Mutations in a minibinder designed against a DUF4123 domain-containing protein

The target was a DUF4123 domain-containing protein from Rhodobacterales, and the sequence used may represent one domain of it.

Target sequence: MPRYALIDAARDPRLYALIQTEPDAACLFGGVIDPVLAPAAPYILPIRPQTRFKQAFQAHGWLALWGISCFADAPLMEVRRQLRKSLQAILPDGRVGLFRFYDPRVFVPMMQAASDADIAPWFGPITDYWSPHPETGATLRFLRSGDGTLRTQEMSAPRTARMVQAKPGSRTG

Starting binder, 67 residues: MKELVEFTFAIPILFIEPDENGERRPVFEDIEFSQILEVDPDSEEELREGSKELLRAAFRTALKGRR

Modelled complex:
Amino acid sequence: MPRYALIDAARDPRLYALIQTEPDAACLFGGVIDPVLAPAAPYILPIRPQTRFKQAFQAHGWLALWGISCFADAPLMEVRRQLRKSLQAILPDGRVGLFRFYDPRVFVPMMQAASDADIAPWFGPITDYWSPHPETGATLRFLRSGDGTLRTQEMSAPRTARMVQAKPGSRTG
Amino acid sequence: MKELVEFTFAIPILFIEPDENGERRPVFEDIEFSQILEVDPDSEEELREGSKELLRAAFRTALKGRR
């Protein structure tokens, strides 16, 4: 199942350039991207093995809260269309802005508080969302069960072969 | 014993606004939401449910136009 990263280019001044090394990266903004806005935009991109992006995201970007990831049995542009449904915010004073839900500091509390009905439209072709916990660094997985219940799992980070030797394989959640 | 407790949360919003020259620029703003609820401040469950109630209300307010 394909894995995608949803990345906040504004998180790090060098991140936009790194995103540009990914040929399939797509901005979530509609239309032709204004160059002034491009370094402030969220980007969706497939996570492919042995890319510069994947290496930096795993080594640093995950715990630096560059963004979130998701899995979907769907092409990138269908995933983009789904994620764009979550971008608009209409505030009580009538201002319209872009909801930065892809920031783990808001994403995690939102997903932990959401009712099953409120969060159901967030999924569509997306099977699960993954995020670093913004305070602990734990990896969290958010998915819907077959009955529509939103579930949260705390995932163990993969360990080296040495660590696998020290841990019983049947004790994972 | 129940008390009035204020729950708060900030939602990060990106606005696109004109500068002094009329050119579009990004403006990052955290929009604060708050709600006062009557809960027992010594009850972990009531504090957790109060926080959830605030967050749900804040996200529903911020996401009015979502499709």
């Amino acid at each position: 199942m394909p894995r995608y990263a949803l990345i906040d280019a504004a998180r790090d001044p060098r991140l936009y350039a790194l995103i540009q090394t990914e040929p399939d990266a797509a901005c979530l903004f509609g239309g032709v991207i204004d160059p002034v806005l491009a370094p402030a935009a969220p980007y969706i991109l497939p996570i492919r093995p042995q890319t510069r992006f994947k290496q930096a995201f795993q080594a640093h970007g995950w715990l630096a809260l560059w963004g979130i990831s998701c899995f979907a049995d769907a092409p990138l542009m269908e995933v983009r269309r789904q994620l764009r449904k979550s971008l608009q915010a209409i505030l009580p004073d009538g201002r319209v802005g872009l909801f930065r839900f892809y920031d783990p500091r808001v994403f995690v509390p939102m997903m932990q508080a959401a009712s099953d009905a409120d969060i159901a439209p967030w999924f569509g072709p997306i099977t699960d969302y993954w995020s670093p916990h913004p305070e602990t660094g734990a990896t969290l997985r958010f998915l819907r069960s077959g009955d529509g219940t939103l579930r949260t799992q705390e995932m163990s980070a993969p360990r080296t072969a040495r660590m696998v030797q020290a841990k019983p394989g049947s004790r994972t959640g | 014993m129940k008390e009035l407790v204020e729950f708060t949360f900030a939602i990060p919003i990106l606005f696109i606004e004109p500068d002094e020259n009329g050119e579009r620029r990004p403006v990052f703003e955290d929009i604060e939401f708050s709600q006062i609820l009557e809960v027992d401040p010594d009850s972990e469950e009531e504090l957790r449910e109060g926080s959830k109630e605030l967050l749900r209300a804040a996200f529903r307010t911020a996401l009015k136009g979502r499709r």

The site comprised target strands spanning Q88 to L91 and R95 to F99, helical residues including V106, P109, M110, A113 and D118, and neighboring loops. The binder approached it with two strands, a helix and a C-terminal loop. All structures and binding outcomes described here came from computation, and none was measured. Each mutant was compared with its parent, the best design up to that point. All mutations were in the binder.

With A62->I, K64->P and G65->N introduced together, binding was expected to increase greatly over that of the starting design. In the binder's helix, A62 had offered only a backbone hydrogen bond to target I90. Isoleucine kept that bond and also packed against target A89 and F99. In the following loop, P64 rested on target I90, which lysine had only grazed, while N65 found no stable partner. Binder R66 lost its hydrogen bond to the target K85 backbone and its packing on S86. Added nonpolar contact and a stiffer loop were plausible causes of the gain, although no single mutation could be credited. All three were carried forward in the new parent.

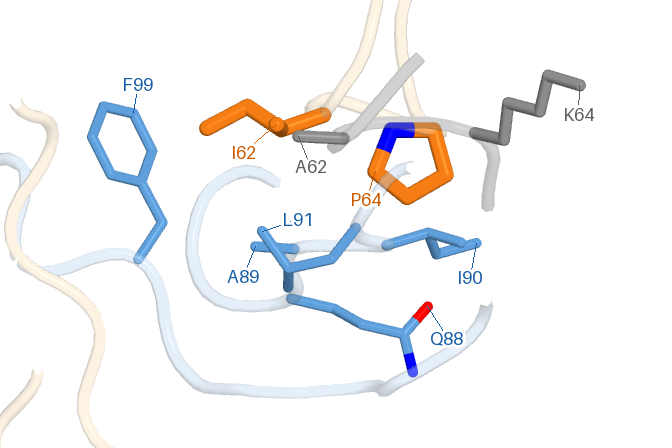
A62->I and K64->P near target A89, I90 and F99, with old side chains in gray, new ones in orange and target residues in blue. Here and below, any dashes link polar atoms that lie close in one sampled model; a bond that most other predictions lack is treated as absent in the text.

R56->Y was predicted to make binding weaker. From the binder's helix, arginine had packed on target A113 and donated a hydrogen bond to its backbone, whereas tyrosine only brushed A113 and D118. Small gains and losses also occurred elsewhere. A long, flexible donor probably reached that backbone carbonyl more easily than a rigid ring could. R56 was retained.

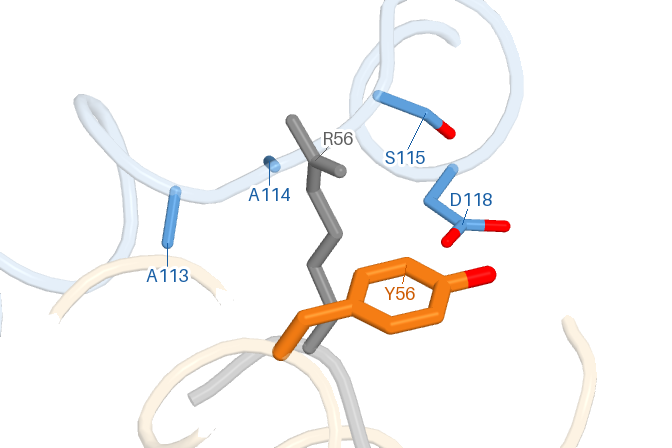
R56->Y near target A113, A114, S115 and D118.

The combination of P41->Y, R60->S and T61->P appeared in the model to hurt binding severely. Loop position 41 made no lasting target contact with either residue. In the helix, serine gave up the salt bridge between R60 and target D118. P61 still lay against target P92, but the adjacent backbone hydrogen bond from binder I62 to target I90 disappeared. Proline lacks an amide hydrogen and may have distorted the helix, though its effect could not be separated from the lost charge pair. The parent was kept.

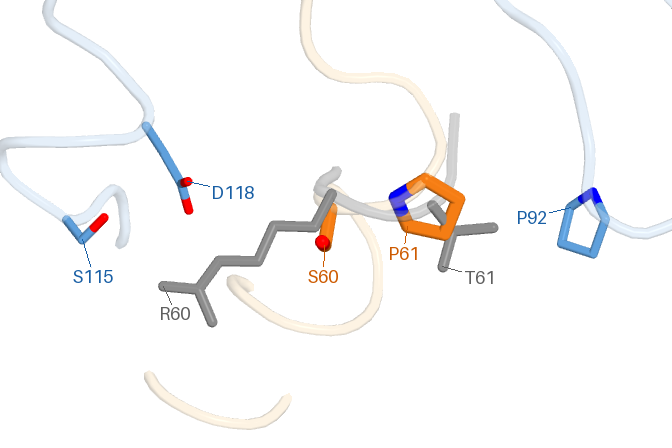
T61->P and R60->S near target P92, S115 and D118.

For D42->E, the computed verdict was roughly neutral for binding. Neither acid engaged the target consistently from this binder loop, so an extra methylene with the same charge presumably had little to alter. The mutation was not adopted.

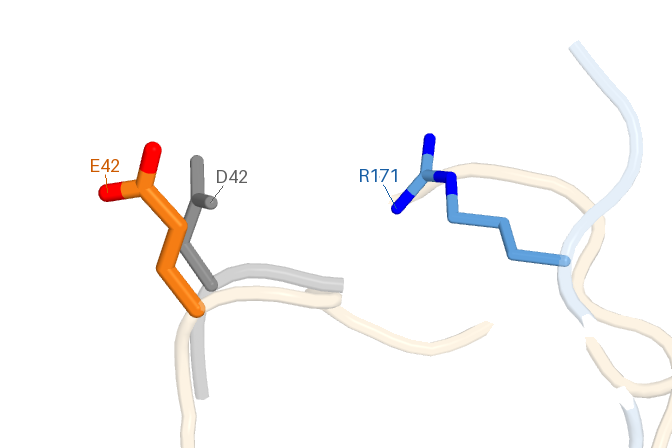
D42->E with target R171.

I11->Y was predicted to diminish affinity sharply. On the binder's first strand, isoleucine had packed against target F99. Tyrosine kept that contact and reached M110 as well, but binder F59 shifted from target F99 and V106 toward D118 and W122, and binder I13 lost target L98. The larger ring seemed to crowd its neighbors out of a well-fitted hydrophobic cluster. I11 stayed.

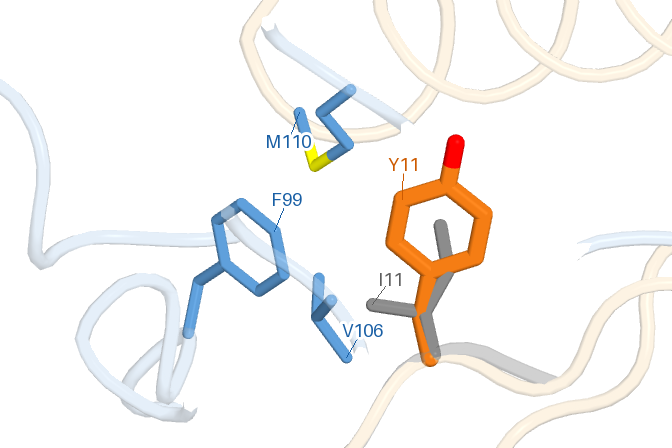
I11->Y among target F99, V106 and M110.

Once L4->Y, F28->Y and I62->E were combined, binding was expected to fall far below that of the parent. The model could not place this binder reliably, so its new contacts were unknown. In the parent, L4 had no regular partner, F28 on the second strand lay against target A10, A40 and R100, and I62 packed on target A89 and F99. Burying a charge at position 62 or a hydroxyl at position 28 could have been costly, but neither was tested alone. None of the three was kept.

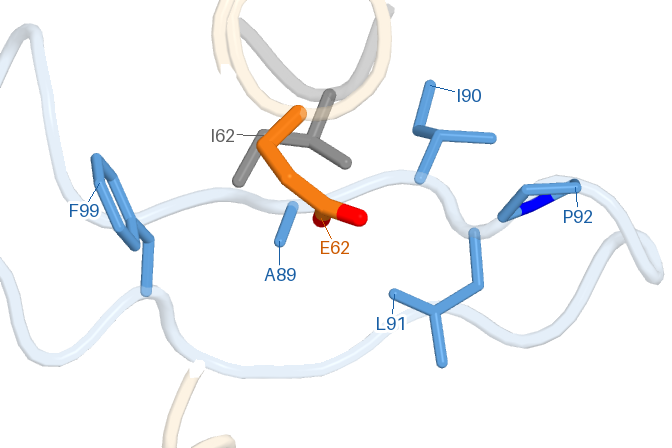
I62->E with target A89, I90, L91, P92 and F99.

On the prediction for E6->A, P41->L and R60->A together, binding would be weaker. Binder E6, on the first strand, had only skimmed target G169, and neither A6 nor L41 held a contact. Alanine at position 60 removed the salt bridge to target D118. That was the clearest loss and the likeliest explanation, although the accompanying mutations left it unproven. The parent was unchanged.

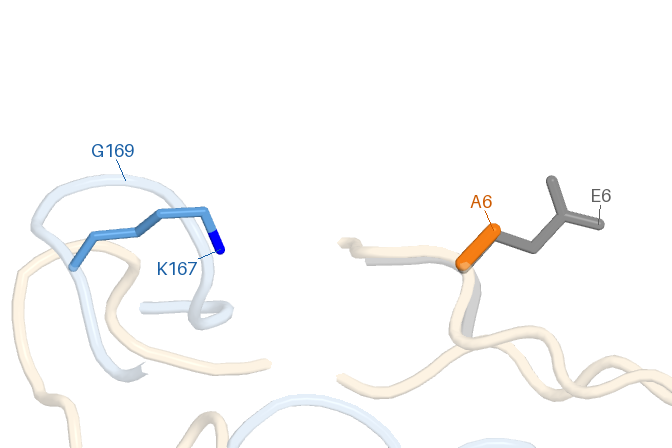
E6->A near target K167 and G169.

T8->S looked approximately binding-neutral in the model. Threonine at this first-strand position had no persistent contact, and serine made only a glancing one with target T172. The missing methyl group apparently contributed little to the interface, and T8 was left in place.

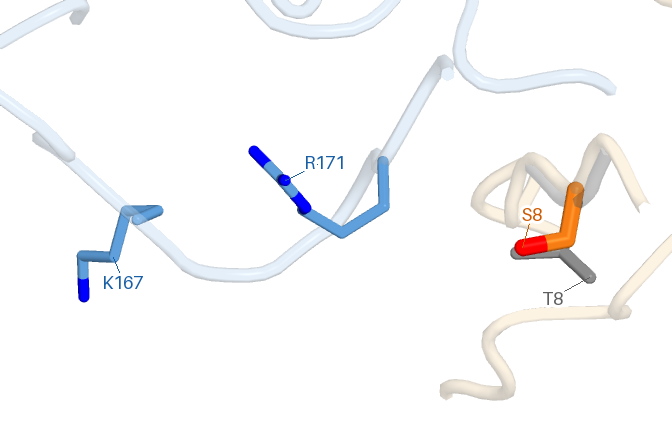
T8->S near target K167 and R171.

N65->D was likewise computed to be about neutral for binding. Neither residue held the target steadily from this position in the C-terminal loop. Neighboring binder R66 regained its hydrogen bond to the target K85 backbone, but neither that bond nor the added negative charge brought a clear benefit. N65 remained.

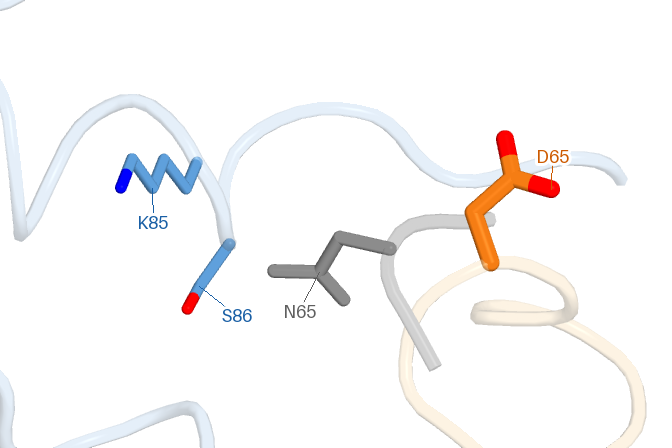
N65->D near target K85 and S86.

E3->Q, F9->W and I11->H, all on the first strand, together reduced predicted affinity greatly. Position 3 stayed free of the target. F9 had covered target V106 and P109, whereas tryptophan kept only V106. Histidine at position 11 left target F99 for R100 and V106, and binder P12 lost both its packing and its backbone hydrogen bond to target R100. A bulkier ring at position 9 and a polar one at position 11 may have unseated the strand, in unknown shares. The mutant was set aside.

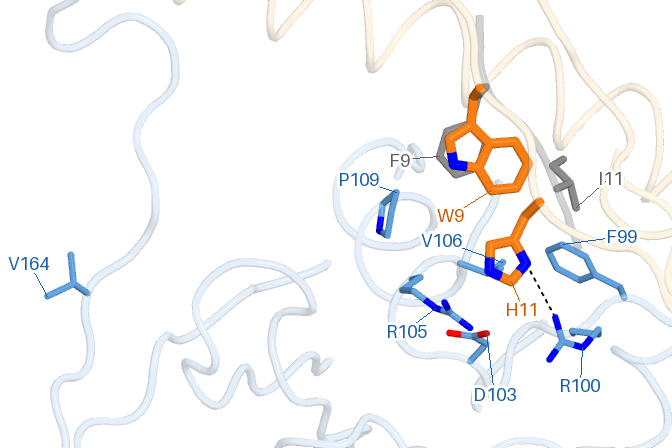
F9->W and I11->H near target F99, R100, V106 and P109.

With F9->Q, T61->V and L63->P, binding was expected to decrease by a wide margin. Glutamine lost the contacts that F9 had made with target V106 and P109. Just past the binder's helix, proline gave up the packing of L63 on target F99 and scarcely reached Q88. Valine at position 61 kept target P92 and added L91. The two hydrophobic losses probably outweighed anything valine offered, and none of the mutations was carried forward.

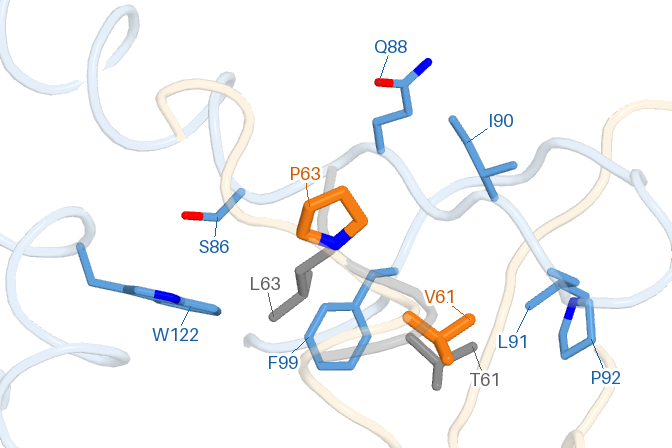
L63->P and T61->V near target Q88, L91, P92 and F99.

L4->N would, by prediction, make binding little different. This position near the binder's N terminus had no stable target contact before or after, which probably explained why a polar amide could replace a hydrophobic side chain. The parent was retained.

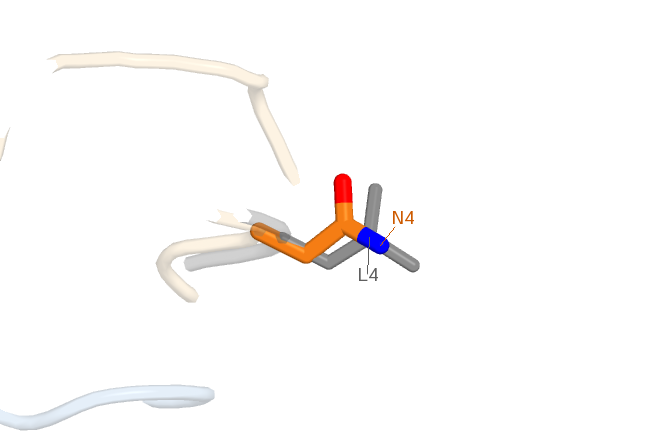
L4->N, with no target residue close enough to be drawn.

L4->I also appeared neutral for modelled binding. The branched isomer stayed out of contact as well, supporting the view that position 4 lay outside the interface. L4 was kept.

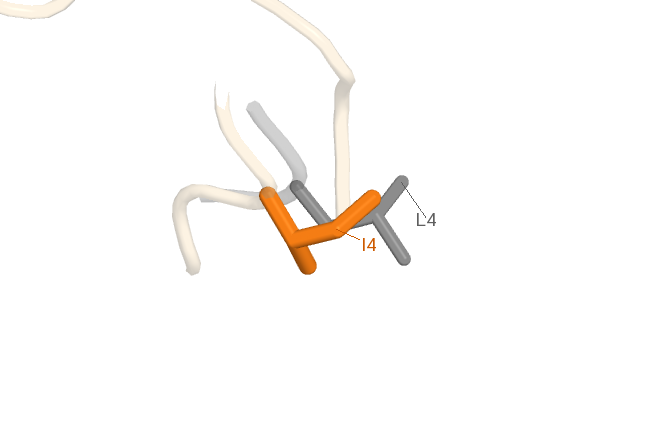
L4->I, with no target residue near enough to show.

For P12->W, the prediction was destabilizing for binding. On the first strand, proline had packed against target R100 and V106 and formed a backbone hydrogen bond with R100. Tryptophan lost the bond and made only faint contact with target L98, R100 and R171. Binder F9, I13 and L14 each lost a packing partner too, despite some new contacts elsewhere. The compact ring of proline probably let the strand sit closer than an indole allowed, and P12 was retained.

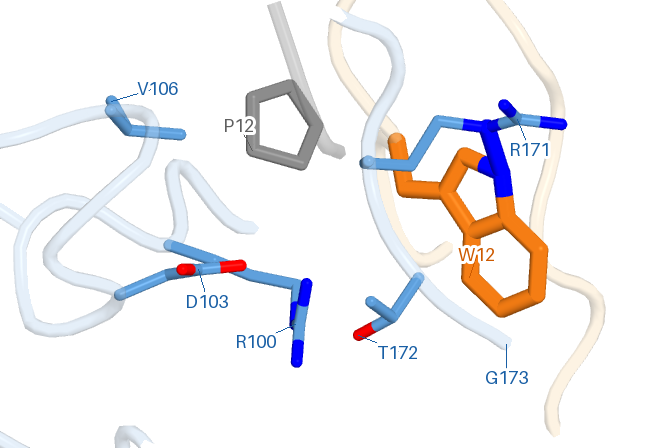
P12->W near target R100, D103, V106 and R171.

E3->Y seemed to leave predicted affinity essentially intact. Neither glutamate nor tyrosine settled on the target from the start of the first strand, so the aromatic ring apparently had nothing to bury itself against. The mutation was not taken up.

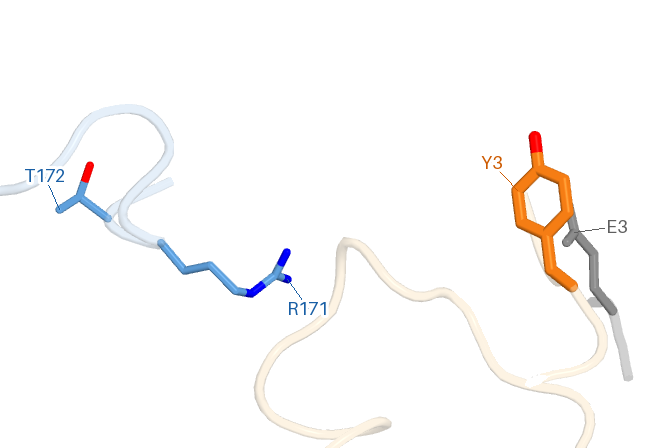
E3->Y with target R171 and T172.

Once L14->Y was introduced, binding was expected to drop far below that of the parent. On the first strand, leucine had packed against target F29, L98 and R100, with a backbone hydrogen bond to L98. Tyrosine kept most of this but exchanged F29 for A40. Further along the strand, binder P12 lost its hydrogen bond and packing with target R100, and binder F9 lost target V106. As at position 11, the damage fell largely on neighbors, suggesting that the ring was too large for the space. L14 stayed.

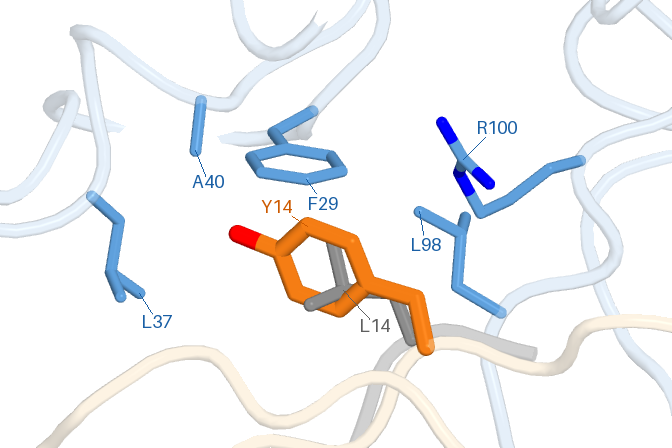
L14->Y among target F29, L37, A40, L98 and R100.

On the prediction for L55->I, binding would be about the same. Both isomers packed from the binder's helix onto target P109 and A113, a patch that seemed to accept either shape. A salt bridge between binder R24 and target D34 appeared elsewhere without evident benefit. The parent was kept.

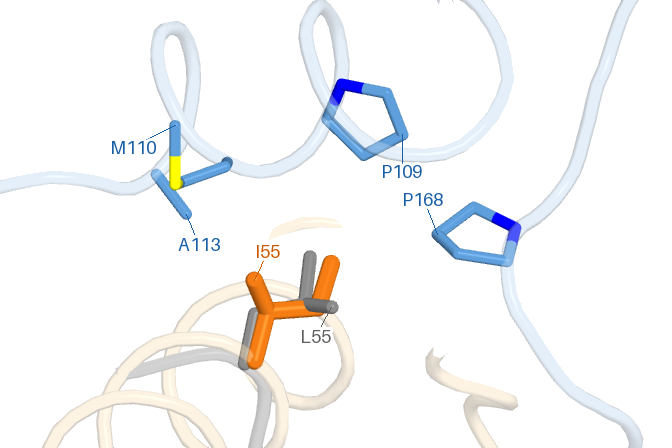
L55->I near target P109, M110 and A113.

R66->Y appeared in the model to help binding. In the parent, this arginine in the C-terminal loop had made only marginal contact with target D118. Tyrosine packed against target M110, A114, D118 and I119. Nearby, binder I62 traded target A89 for I90 and L91, binder L63 picked up A89, and binder F33 and T61 lost target P92. The ring probably anchored a loosely held loop on a largely nonpolar helical surface that arginine had left unused. The mutation was carried forward in the new parent.

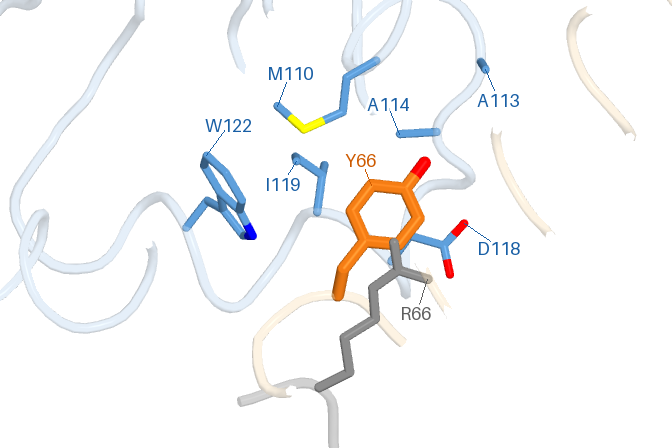
R66->Y among target M110, A114, D118, I119 and W122.

For S51->N, the computed effect on binding was close to neutral. Neither small polar residue made a lasting target contact from this position in the helix, so the exchange presumably left the interface alone. S51 was retained.

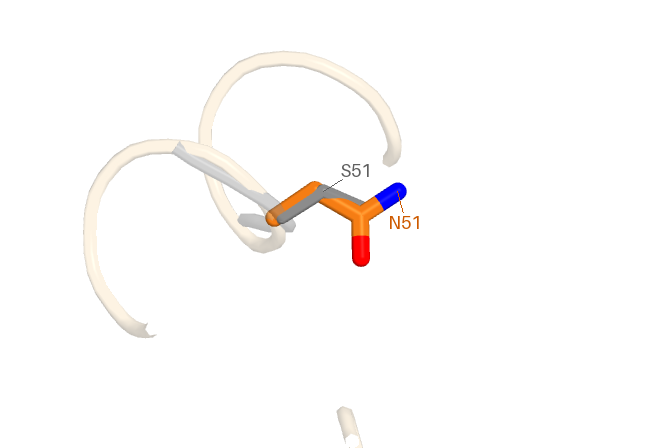
S51->N, with no target residue within drawing range.

The best design overall carried A62->I, K64->P, G65->N and R66->Y. It was predicted to bind far better than the starting design, and its interface was modelled with confidence. In that model, binder N65 also hydrogen-bonded to target S86 and W122, and binder R67 formed a backbone hydrogen bond with target D118.

Final sequence: MKELVEFTFAIPILFIEPDENGERRPVFEDIEFSQILEVDPDSEEELREGSKELLRAAFRTILPNYR

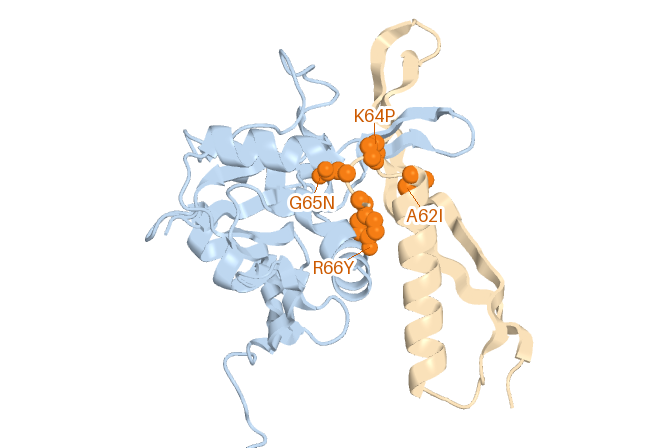
The whole final complex, with the target in pale blue, the binder in pale orange and side chains that differ from the start as orange spheres.

Taken together, the predictions favored a closely fitted first strand, with backbone hydrogen bonds from binder P12 and L14 to target R100 and L98. They favored compact nonpolar side chains at positions 11, 12 and 14, where larger aromatic rings disturbed neighboring contacts. Phenylalanine at position 9 covered target V106 and P109, although its replacements were tested only in combination. Binder I13, F15, F28 and F59 supplied further hydrophobic packing without being varied individually.

On the helix, the predictions favored arginine at position 56 for the target A113 backbone and, less certainly, at position 60 for target D118, while position 55 accepted leucine or isoleucine. At the C-terminal end, they favored nonpolar residues at positions 62 to 64 against the target's Q88 to L91 strand and F99, and tyrosine at position 66 against target M110, A114 and I119. Proline at position 61 or 63 and glutamate at position 62 occurred only in combinations with much weaker predicted binding and so warranted caution. The single substitutions tried at positions 3, 4, 8, 42, 51 and 65 made little predicted difference.